# Editing a nanobody against a Neptuniibacter STAS domain

The surface covered by this binder was largely helical, with leucines set among polar and charged side chains and a few loop residues alongside. It belongs to a STAS domain-containing protein from an unclassified Neptuniibacter, and the binder was a 113-residue nanobody.

Target sequence: MMDANSVLAMPEELSIANVTEWQQKLGNYLNSVDSVVLDGAQLSRVDTAALQLLTAFCLKAQNLQKSVEWKNPSDSLVKTACQLGLEKTLSLKND

Starting binder: EVQLVESGGGVVQPGGSLRLSCVASRIPFSSSFIAWYRQTPGNQRDWLATIMLLDYTMYADSVKGRFTVSRDNAKNTVYLQMNSLRPEDTALYYCRDLKDDYWGQGTLVTVSS

Predicted complex (target, then binder):
């Protein structure tokens, strides 16, 4: 079980091929931490299914009043989120 | 100018159903991400459900199985079907365009005997 301050390392690819697995991993992580920190250092390939999964995750975290922070978000993740208008929802917008 | 207008709120008894509508104008509706939220006084707006591309839908755990979001692109309308309503569902209900971060004015739902 992860501790309350653990960082979740994201995979190199998040896509339709693995969103079901990652839905479970993200859900378990959300329930085990007080605040969410996602490490995007390896995350270089995302598709629309991944963005939808991440959107659902961030909205659930918001309801639980758990903050979401990214470490090392890739340029491709940020660009894709901005193109879809999801950068604020995904906590990828600098304030 | 983008406008989102909610309707369909009202008073209903516990166990009842309501269907809310969110009519959108001046957005590319078929490619929009529309979410439903609700708010009680003194609390943050809580996310309930979102409909995204290809009618992919997502729900908060508190409403999963009771609420269904859908859309009718010909009418530029997103619906929230609410079943098995409980007094704790009493709130002001909003729709939101996640892409451009626009909100409607809200429609009041009261679940009361």
């Amino acid at each position: 079980m992860m501790d309350a301050n653990s960082v979740l390392a994201m995979p190199e690819e998040l896509s339709i091929a693995n969103v079901t697995e990652w839905q479970q991993k993200l859900g378990n992580y959300l329930n085990s931490v007080d605040s969410v920190v996602l490490d995007g250092a390896q995350l270089s390939r995302v598709d629309t299914a991944a963005l939808q999964l991440l959107t659902a995750f961030c909205l659930k975290a918001q309801n639980l009043q758990k903050s979401v922070e990214w470490k090392n978000p890739s340029d491709s993740l940020v660009k894709t989120a901005c193109q879809l208008g999801l950068e604020k929802t995904l906590s990828l917008k600098n304030d | 100018e983008v406008q989102l207008v909610e309707s369909g709120g009202g008073v209903v008894q516990p166990g009842g159903s309501l269907r809310l509508s969110c009519v959108a104008s001046r957005i590319p509706f078929s490619s929009s991400f529309i979410a439903w939220y609700r708010q009680t006084p003194g609390n943050q707006r809580d996310w309930l459900a979102t409909i995204m591309l290809l009618d992919y839908t997502m729900y908060a755990d508190s409403v999963k199985g009771r609420f269904t979001v859908s859309r009718d692109n010909a009418k530029n309308t997103v619906y929230l079907q609410m079943n098995s309503l409980r007094p704790e569902d009493t709130a002001l209900y909003y729709c939101r365009d996640l892409k451009d971060d626009y909100w409607g004015q809200g429609t009041l739902v009261t679940v009361s005997s």

All structures and changes in binding described here were computed, and none was checked by experiment. Residues are numbered sequentially along each chain, not by an antibody scheme.

At the start, the binder's CDR2 loop lay against target Q52, T55 and A56, while its framework met L59, K60, Q62, N63 and Q65. CDR1 and CDR3 covered target L84, G85, L86 and K88. Each candidate was built on, and compared with, the best design so far, called the baseline.

## L53->I

Binding to the target was examined for L53->I, and the predicted result was a loss relative to the baseline. Binder L53, in CDR2, had only grazed target T48 and Q52, and the isoleucine version could not be placed reliably. Such faint contacts did not explain the loss.

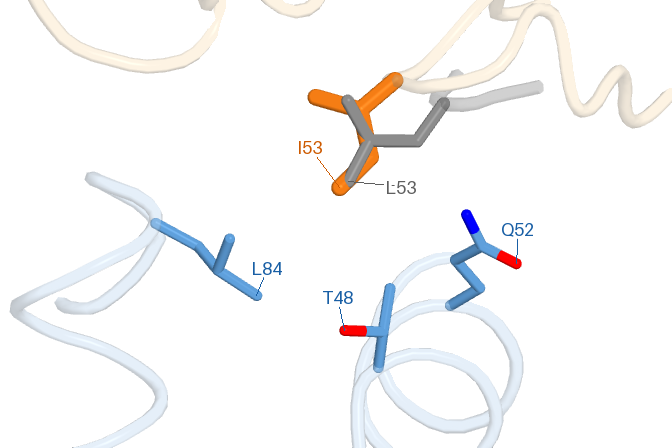
Binder L53->I near target T48, Q52 and L84, with the old side chain gray, the new one orange and target residues blue. Only one of the repeated predictions is pictured each time, with dashes for its possible hydrogen bonds; the text goes by what most predictions agree on, which may be fewer bonds.

## L98->F

L98->F in the binder was likely a far poorer design than the baseline. This CDR3 leucine had lightly brushed target T55, G85, L86 and T89. Phenylalanine left the binding arrangement uncertain, perhaps because a rigid ring fitted poorly among those neighbours.

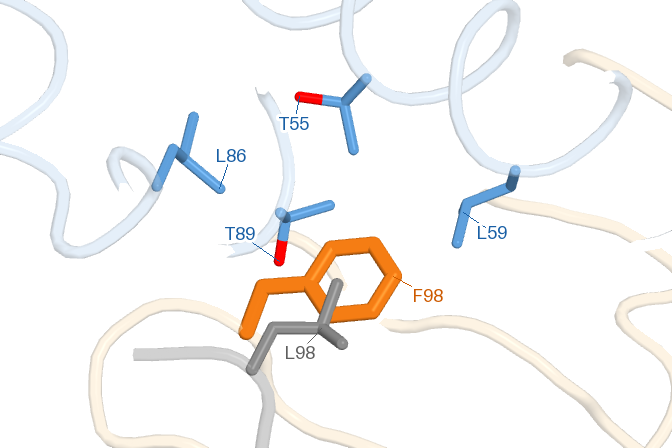
Binder L98->F with target T55, L59, L86 and T89.

## Y56->W and K99->W

Together, Y56->W and K99->W were a large predicted loss for binding. Binder Y56 in CDR2 had rested against target Q52, and K99 in CDR3 against target G85. With both tryptophans, no dependable complex emerged. Added bulk was a plausible cause, but neither edit could be blamed individually.

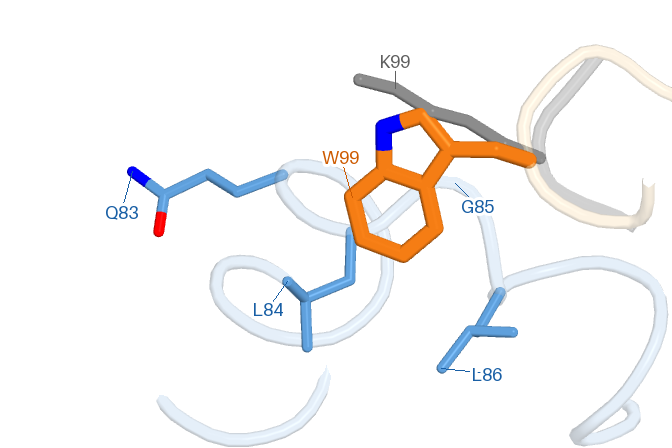
Binder K99->W, laid onto the earlier design's pose, with target Q83, L84, G85 and L86.

## L53->K

With L53->K, the binder's modelled hold on the target was about unchanged. Leucine had skimmed target T48 and Q52, and lysine skimmed only Q52. Tolerance of a charge suggested an exposed position at the rim of the interface. The starting design remained the baseline.

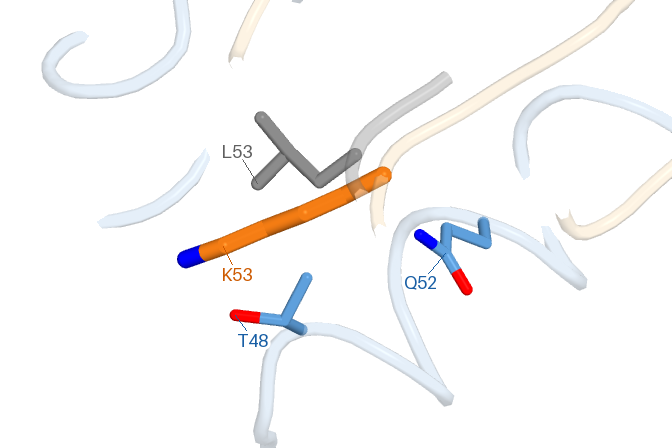
Binder L53->K beside target T48 and Q52.

## Y56->H

For Y56->H, the computed result was a gain in binding over the baseline. Histidine lay against target Q52 as tyrosine had, and binder Q44 in the framework gained a hydrogen bond to the backbone of target N63. A smaller polar ring may have suited the glutamine while letting the whole nanobody settle differently. The edit was carried forward.

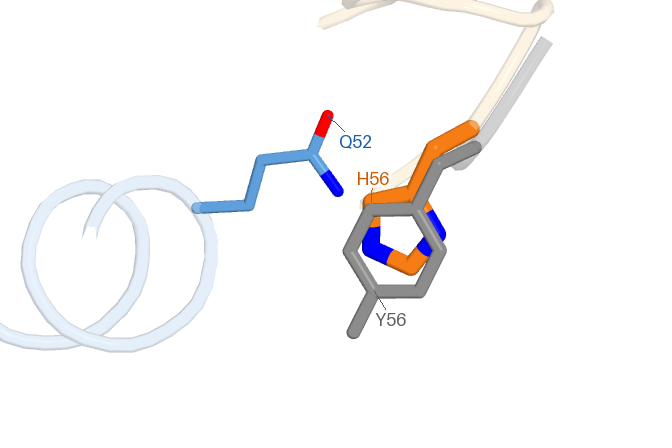
Binder Y56->H next to target Q52.

## L98->F on the H56 baseline

Repeated on the new baseline, L98->F likely gave a poorer binder. Leucine had made glancing contact with target T55, L59, G85 and T89, whereas phenylalanine pressed against L59. Binder F33 gained target T55 but lost L84, and binder Q44 lost its hydrogen bonds to the backbone of target Q62 and N63. The ring appeared to improve local packing by displacing the rest of the interface.

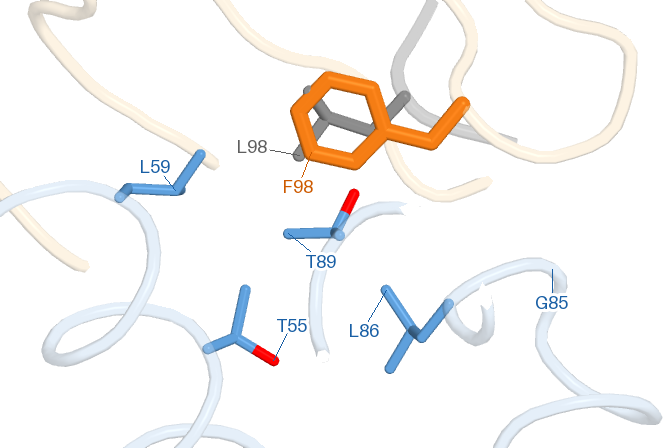
Binder L98->F among target T55, L59, G85, L86 and T89.

## F33->W

F33->W was a predicted loss for binding. In CDR1, phenylalanine had sat against target L84 and L86. Tryptophan kept L86 and reached target L51, Q52 and T55, but gave up L84, while binder K99 came away from target G85. The broader footprint apparently did not repay the weaker engagement around target L84 and G85.

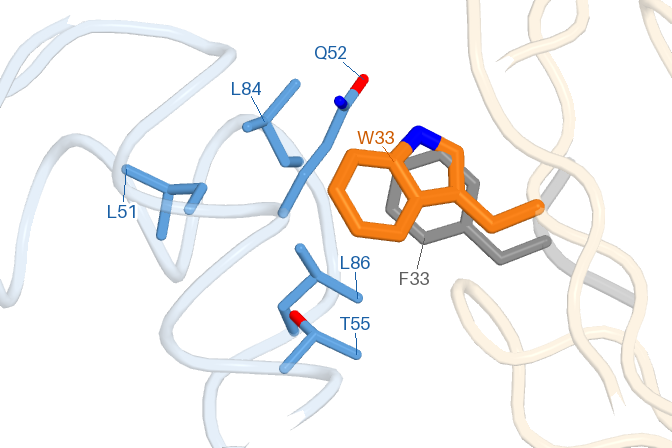
Binder F33->W with target L51, Q52, T55, L84 and L86.

## F33->H

With F33->H, the binder's predicted hold tightened greatly. Histidine kept phenylalanine's contact with target L86 and replaced its packing against L84 with a hydrogen bond to that residue's backbone. Binder M52 also came to rest against target L86. Even a leucine offers polar backbone atoms, and a compact ring able to pair with them seemed to suit this spot better than either larger aromatic. This candidate became the baseline.

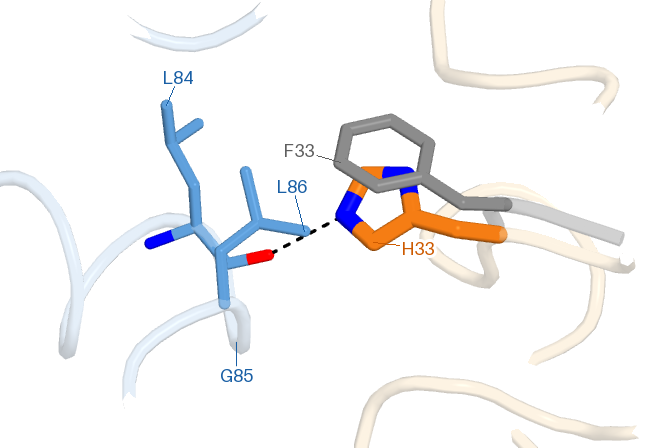
Binder F33->H beside target L84, G85 and L86.

## T50->K

When T50->K was examined, the predicted result was a large loss of binding. This CDR2 threonine had only just reached target L59, and the lysine version had no trustworthy placement. A long, charged side chain may have been hard to accommodate beside a hydrophobic leucine.

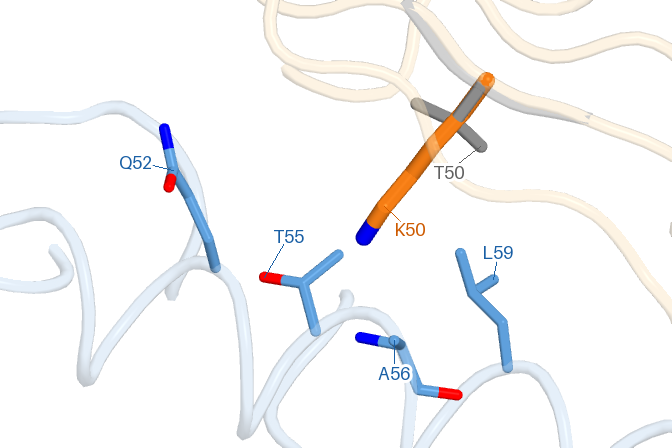
Binder T50->K, laid onto the earlier design's pose, with target Q52, T55, A56 and L59.

## K99->Y

K99->Y likely made a far poorer binder than the baseline. Lysine had lain against target G85, and tyrosine touched both G85 and L84, so the contacts alone did not explain the result. The lost positive charge or flexibility may have mattered more than the added packing.

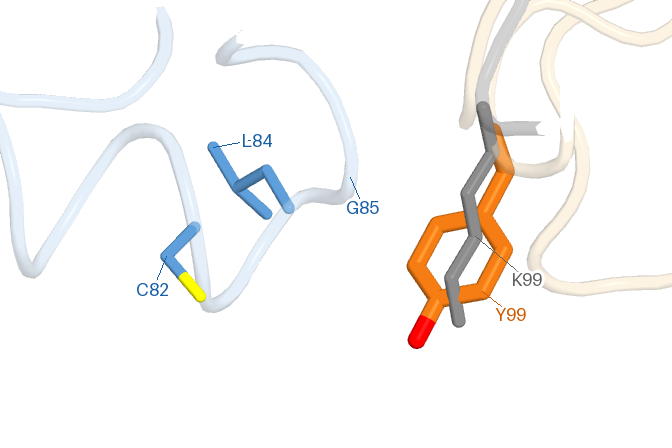
Binder K99->Y near target C82, L84 and G85.

## Y59->L

Y59->L was a computed loss for binding. The CDR2 tyrosine had grazed target K60, while leucine made no lasting contact with the target. That small difference left the cause unclear, although the ring may have helped support the binder's own loop.

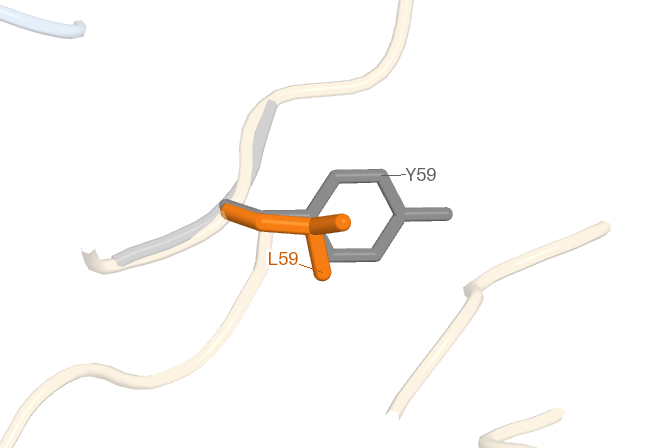
Binder Y59->L, with no target residue close enough to be drawn.

## R96->V and L98->V

With R96->V and L98->V in CDR3, the modelled hold loosened greatly. Binder R96 had brushed target Q62, a contact valine did not keep. At position 98, valine stayed faintly in touch with target G85 and T89 but no longer reached L59. Binder Q44 also lost its hydrogen bond to the target N63 backbone, and binder M52 left target T55. The shorter side chains may have undermined the seating, though their effects could not be separated.

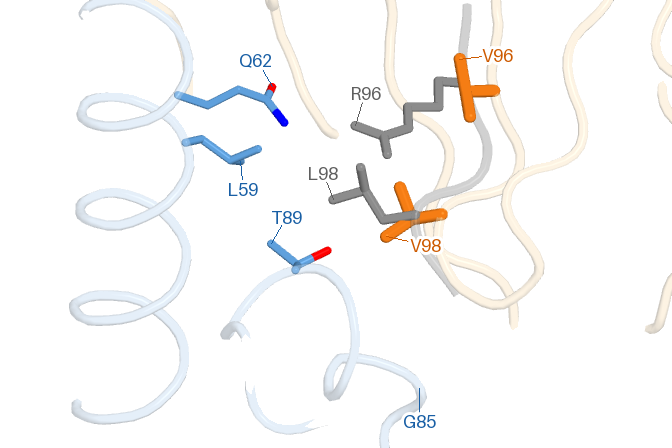
Binder R96->V and L98->V with target L59, Q62, G85 and T89.

## Y59->R and L98->I

For Y59->R combined with L98->I, the predicted result was binding far below the baseline. Binder Y59 had made slight contact with target K60, and L98 with target L59, G85 and T89. The candidate could not be positioned with confidence. Arginine might have repelled the target lysine, or isoleucine's branching might have disturbed CDR3, but neither edit was tried alone.

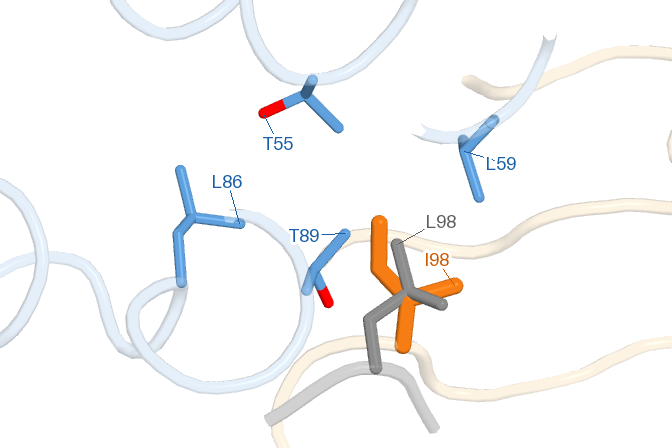
Binder L98->I with target T55, L59, L86 and T89.

## D101->T

D101->T in the binder was likely on par with the baseline. This CDR3 aspartate had formed a salt bridge with target K88 in the starting design, but by now only grazed it, as did threonine. Framework Y37 lost a hydrogen bond to target Q62 without evident cost. The negative charge seemed dispensable in this baseline, and the edit was not adopted.

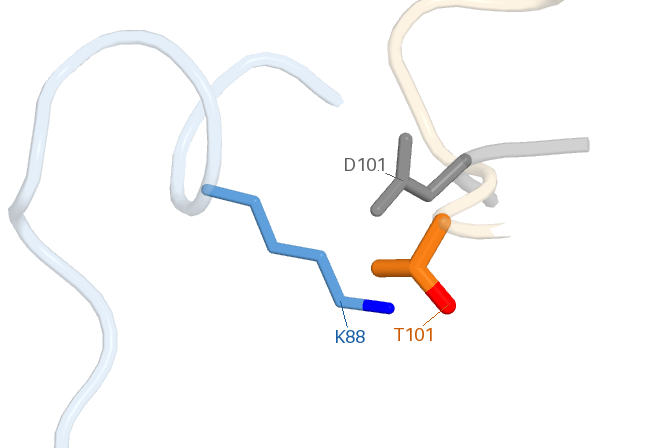
Binder D101->T next to target K88.

## L53->V

L53->V was predicted to be binding-neutral. Leucine had skimmed target Q52 and L84, valine had no persistent contact, and binder M52 slipped off target T55. Like the lysine result, this suggested that position 53 contributed little directly, which left the isoleucine loss unexplained. The baseline stayed in place.

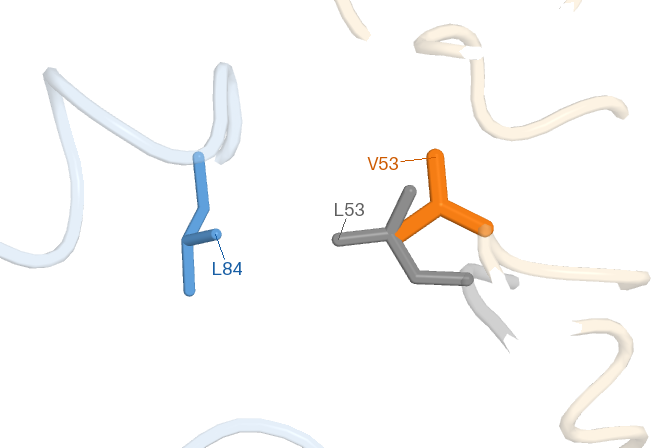
Binder L53->V near target L84.

## L53->V and K99->R

With L53->V and K99->R together, the predicted hold tightened. Valine again gave up leucine's faint contacts with target Q52 and L84. Arginine kept lysine's contact with target G85 and added a hydrogen bond to the backbone of target L84. Since L53->V alone had been neutral, the gain probably came from arginine, which retains a flexible, positively charged side chain and offers more hydrogen-bond donors. Both edits entered the baseline.

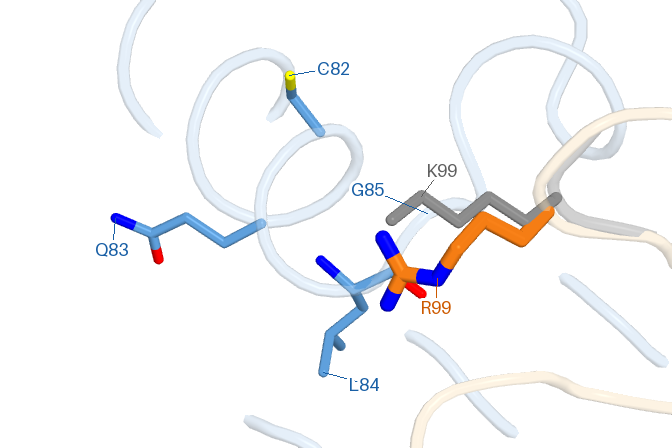
Binder K99->R with target C82, Q83, L84 and G85.

## M52->N

Binding was examined for M52->N, and the computed result was a large loss. This CDR2 methionine had spanned target Q52 and L86, linking separate stretches of the site. The asparagine version yielded no reliable complex. Its short, polar side chain probably could not supply the same reach or nonpolar surface.

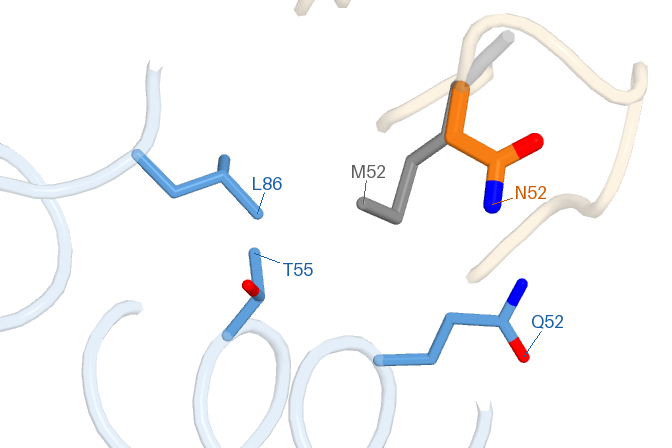
Binder M52->N, laid onto the earlier design's pose, with target Q52, T55 and L86.

## M58->Q and L98->V

M58->Q with L98->V likely produced a far poorer binder. Binder M58 in CDR2 had nestled against target Q52, T55 and A56, while L98 had brushed target G85 and T89. The candidate's placement was uncertain. A polar amide may have suited the helix face poorly, but L98->V had appeared in another unfavorable pair and could equally have been responsible.

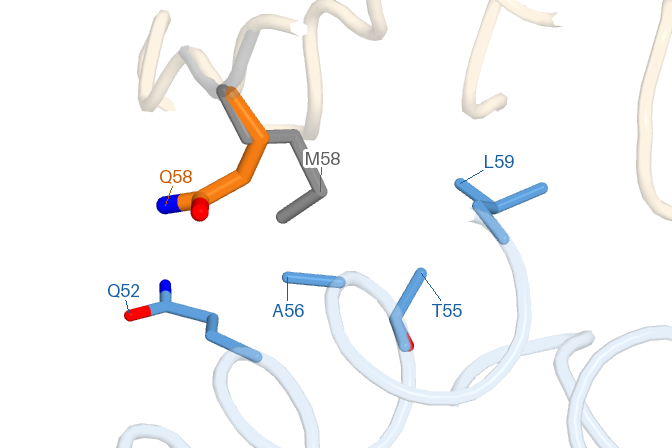
Binder M58->Q, laid onto the earlier design's pose, with target Q52, T55, A56 and L59.

## M58->W

M58->W was a large predicted loss for binding. Tryptophan kept methionine's contacts with target Q52 and A56, left T55, and reached target Q23 and L53. Binder W47 gained contact with target K60, but binder Y37 lost its hydrogen bond to target Q62, and Q44 its bond to the target N63 backbone. The bulky ring seemed to shift the nanobody at the expense of its framework contacts.

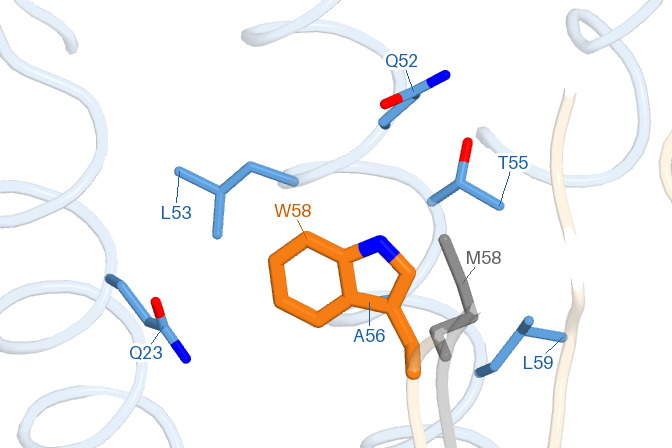
Binder M58->W among target Q23, Q52, L53, T55, A56 and L59.

## The final design

The best design carried F33->H, L53->V, Y56->H and K99->R. It was predicted to bind far better than the starting nanobody, and its interface was modelled with confidence.

Final binder: EVQLVESGGGVVQPGGSLRLSCVASRIPFSSSHIAWYRQTPGNQRDWLATIMVLDHTMYADSVKGRFTVSRDNAKNTVYLQMNSLRPEDTALYYCRDLRDDYWGQGTLVTVSS

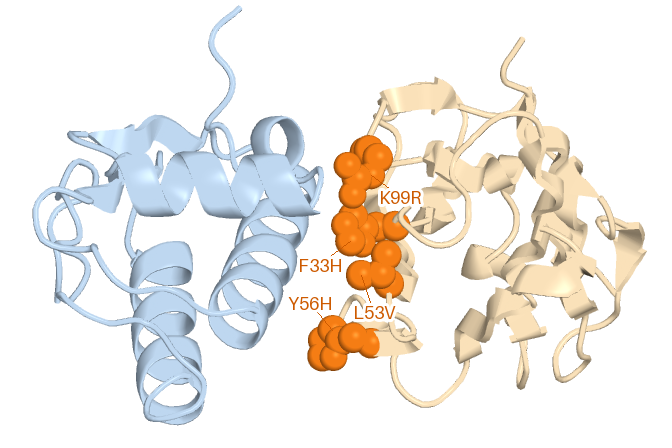
The whole final complex, with the target pale blue, the binder pale orange and side chains that differ from the start as orange spheres.

## What this target wants from a binder

The predictions favored hydrogen bonds to the backbone of target L84, made by histidine at binder position 33 and arginine at 99, which also lay against target L86 and G85 respectively. Along the helix bearing target Q52, T55 and A56, they favored a compact polar ring at binder position 56 and flexible, nonpolar methionines at 52 and 58.

The binder's framework carried the other end of the modelled interface. Y37 hydrogen-bonded to target Q62, Q44 to the backbone of Q62 and N63, and W47 covered target L59 while bonding to N63 through backbone. Binder D101 ended in a salt bridge with target K88, although threonine had been tolerated earlier, and binder R96 sat near that same lysine with a like charge.

The predictions also favored keeping binder T50, Y59 and L98 despite their light contacts, while position 53 accepted valine or lysine but not isoleucine. They argued against lysine at 50, asparagine at 52, and large aromatics replacing the residues at 33, 58, 98 or 99. Those rings often touched new parts of the target, yet predicted binding fell, so the models favored a well-seated interface over additional contact.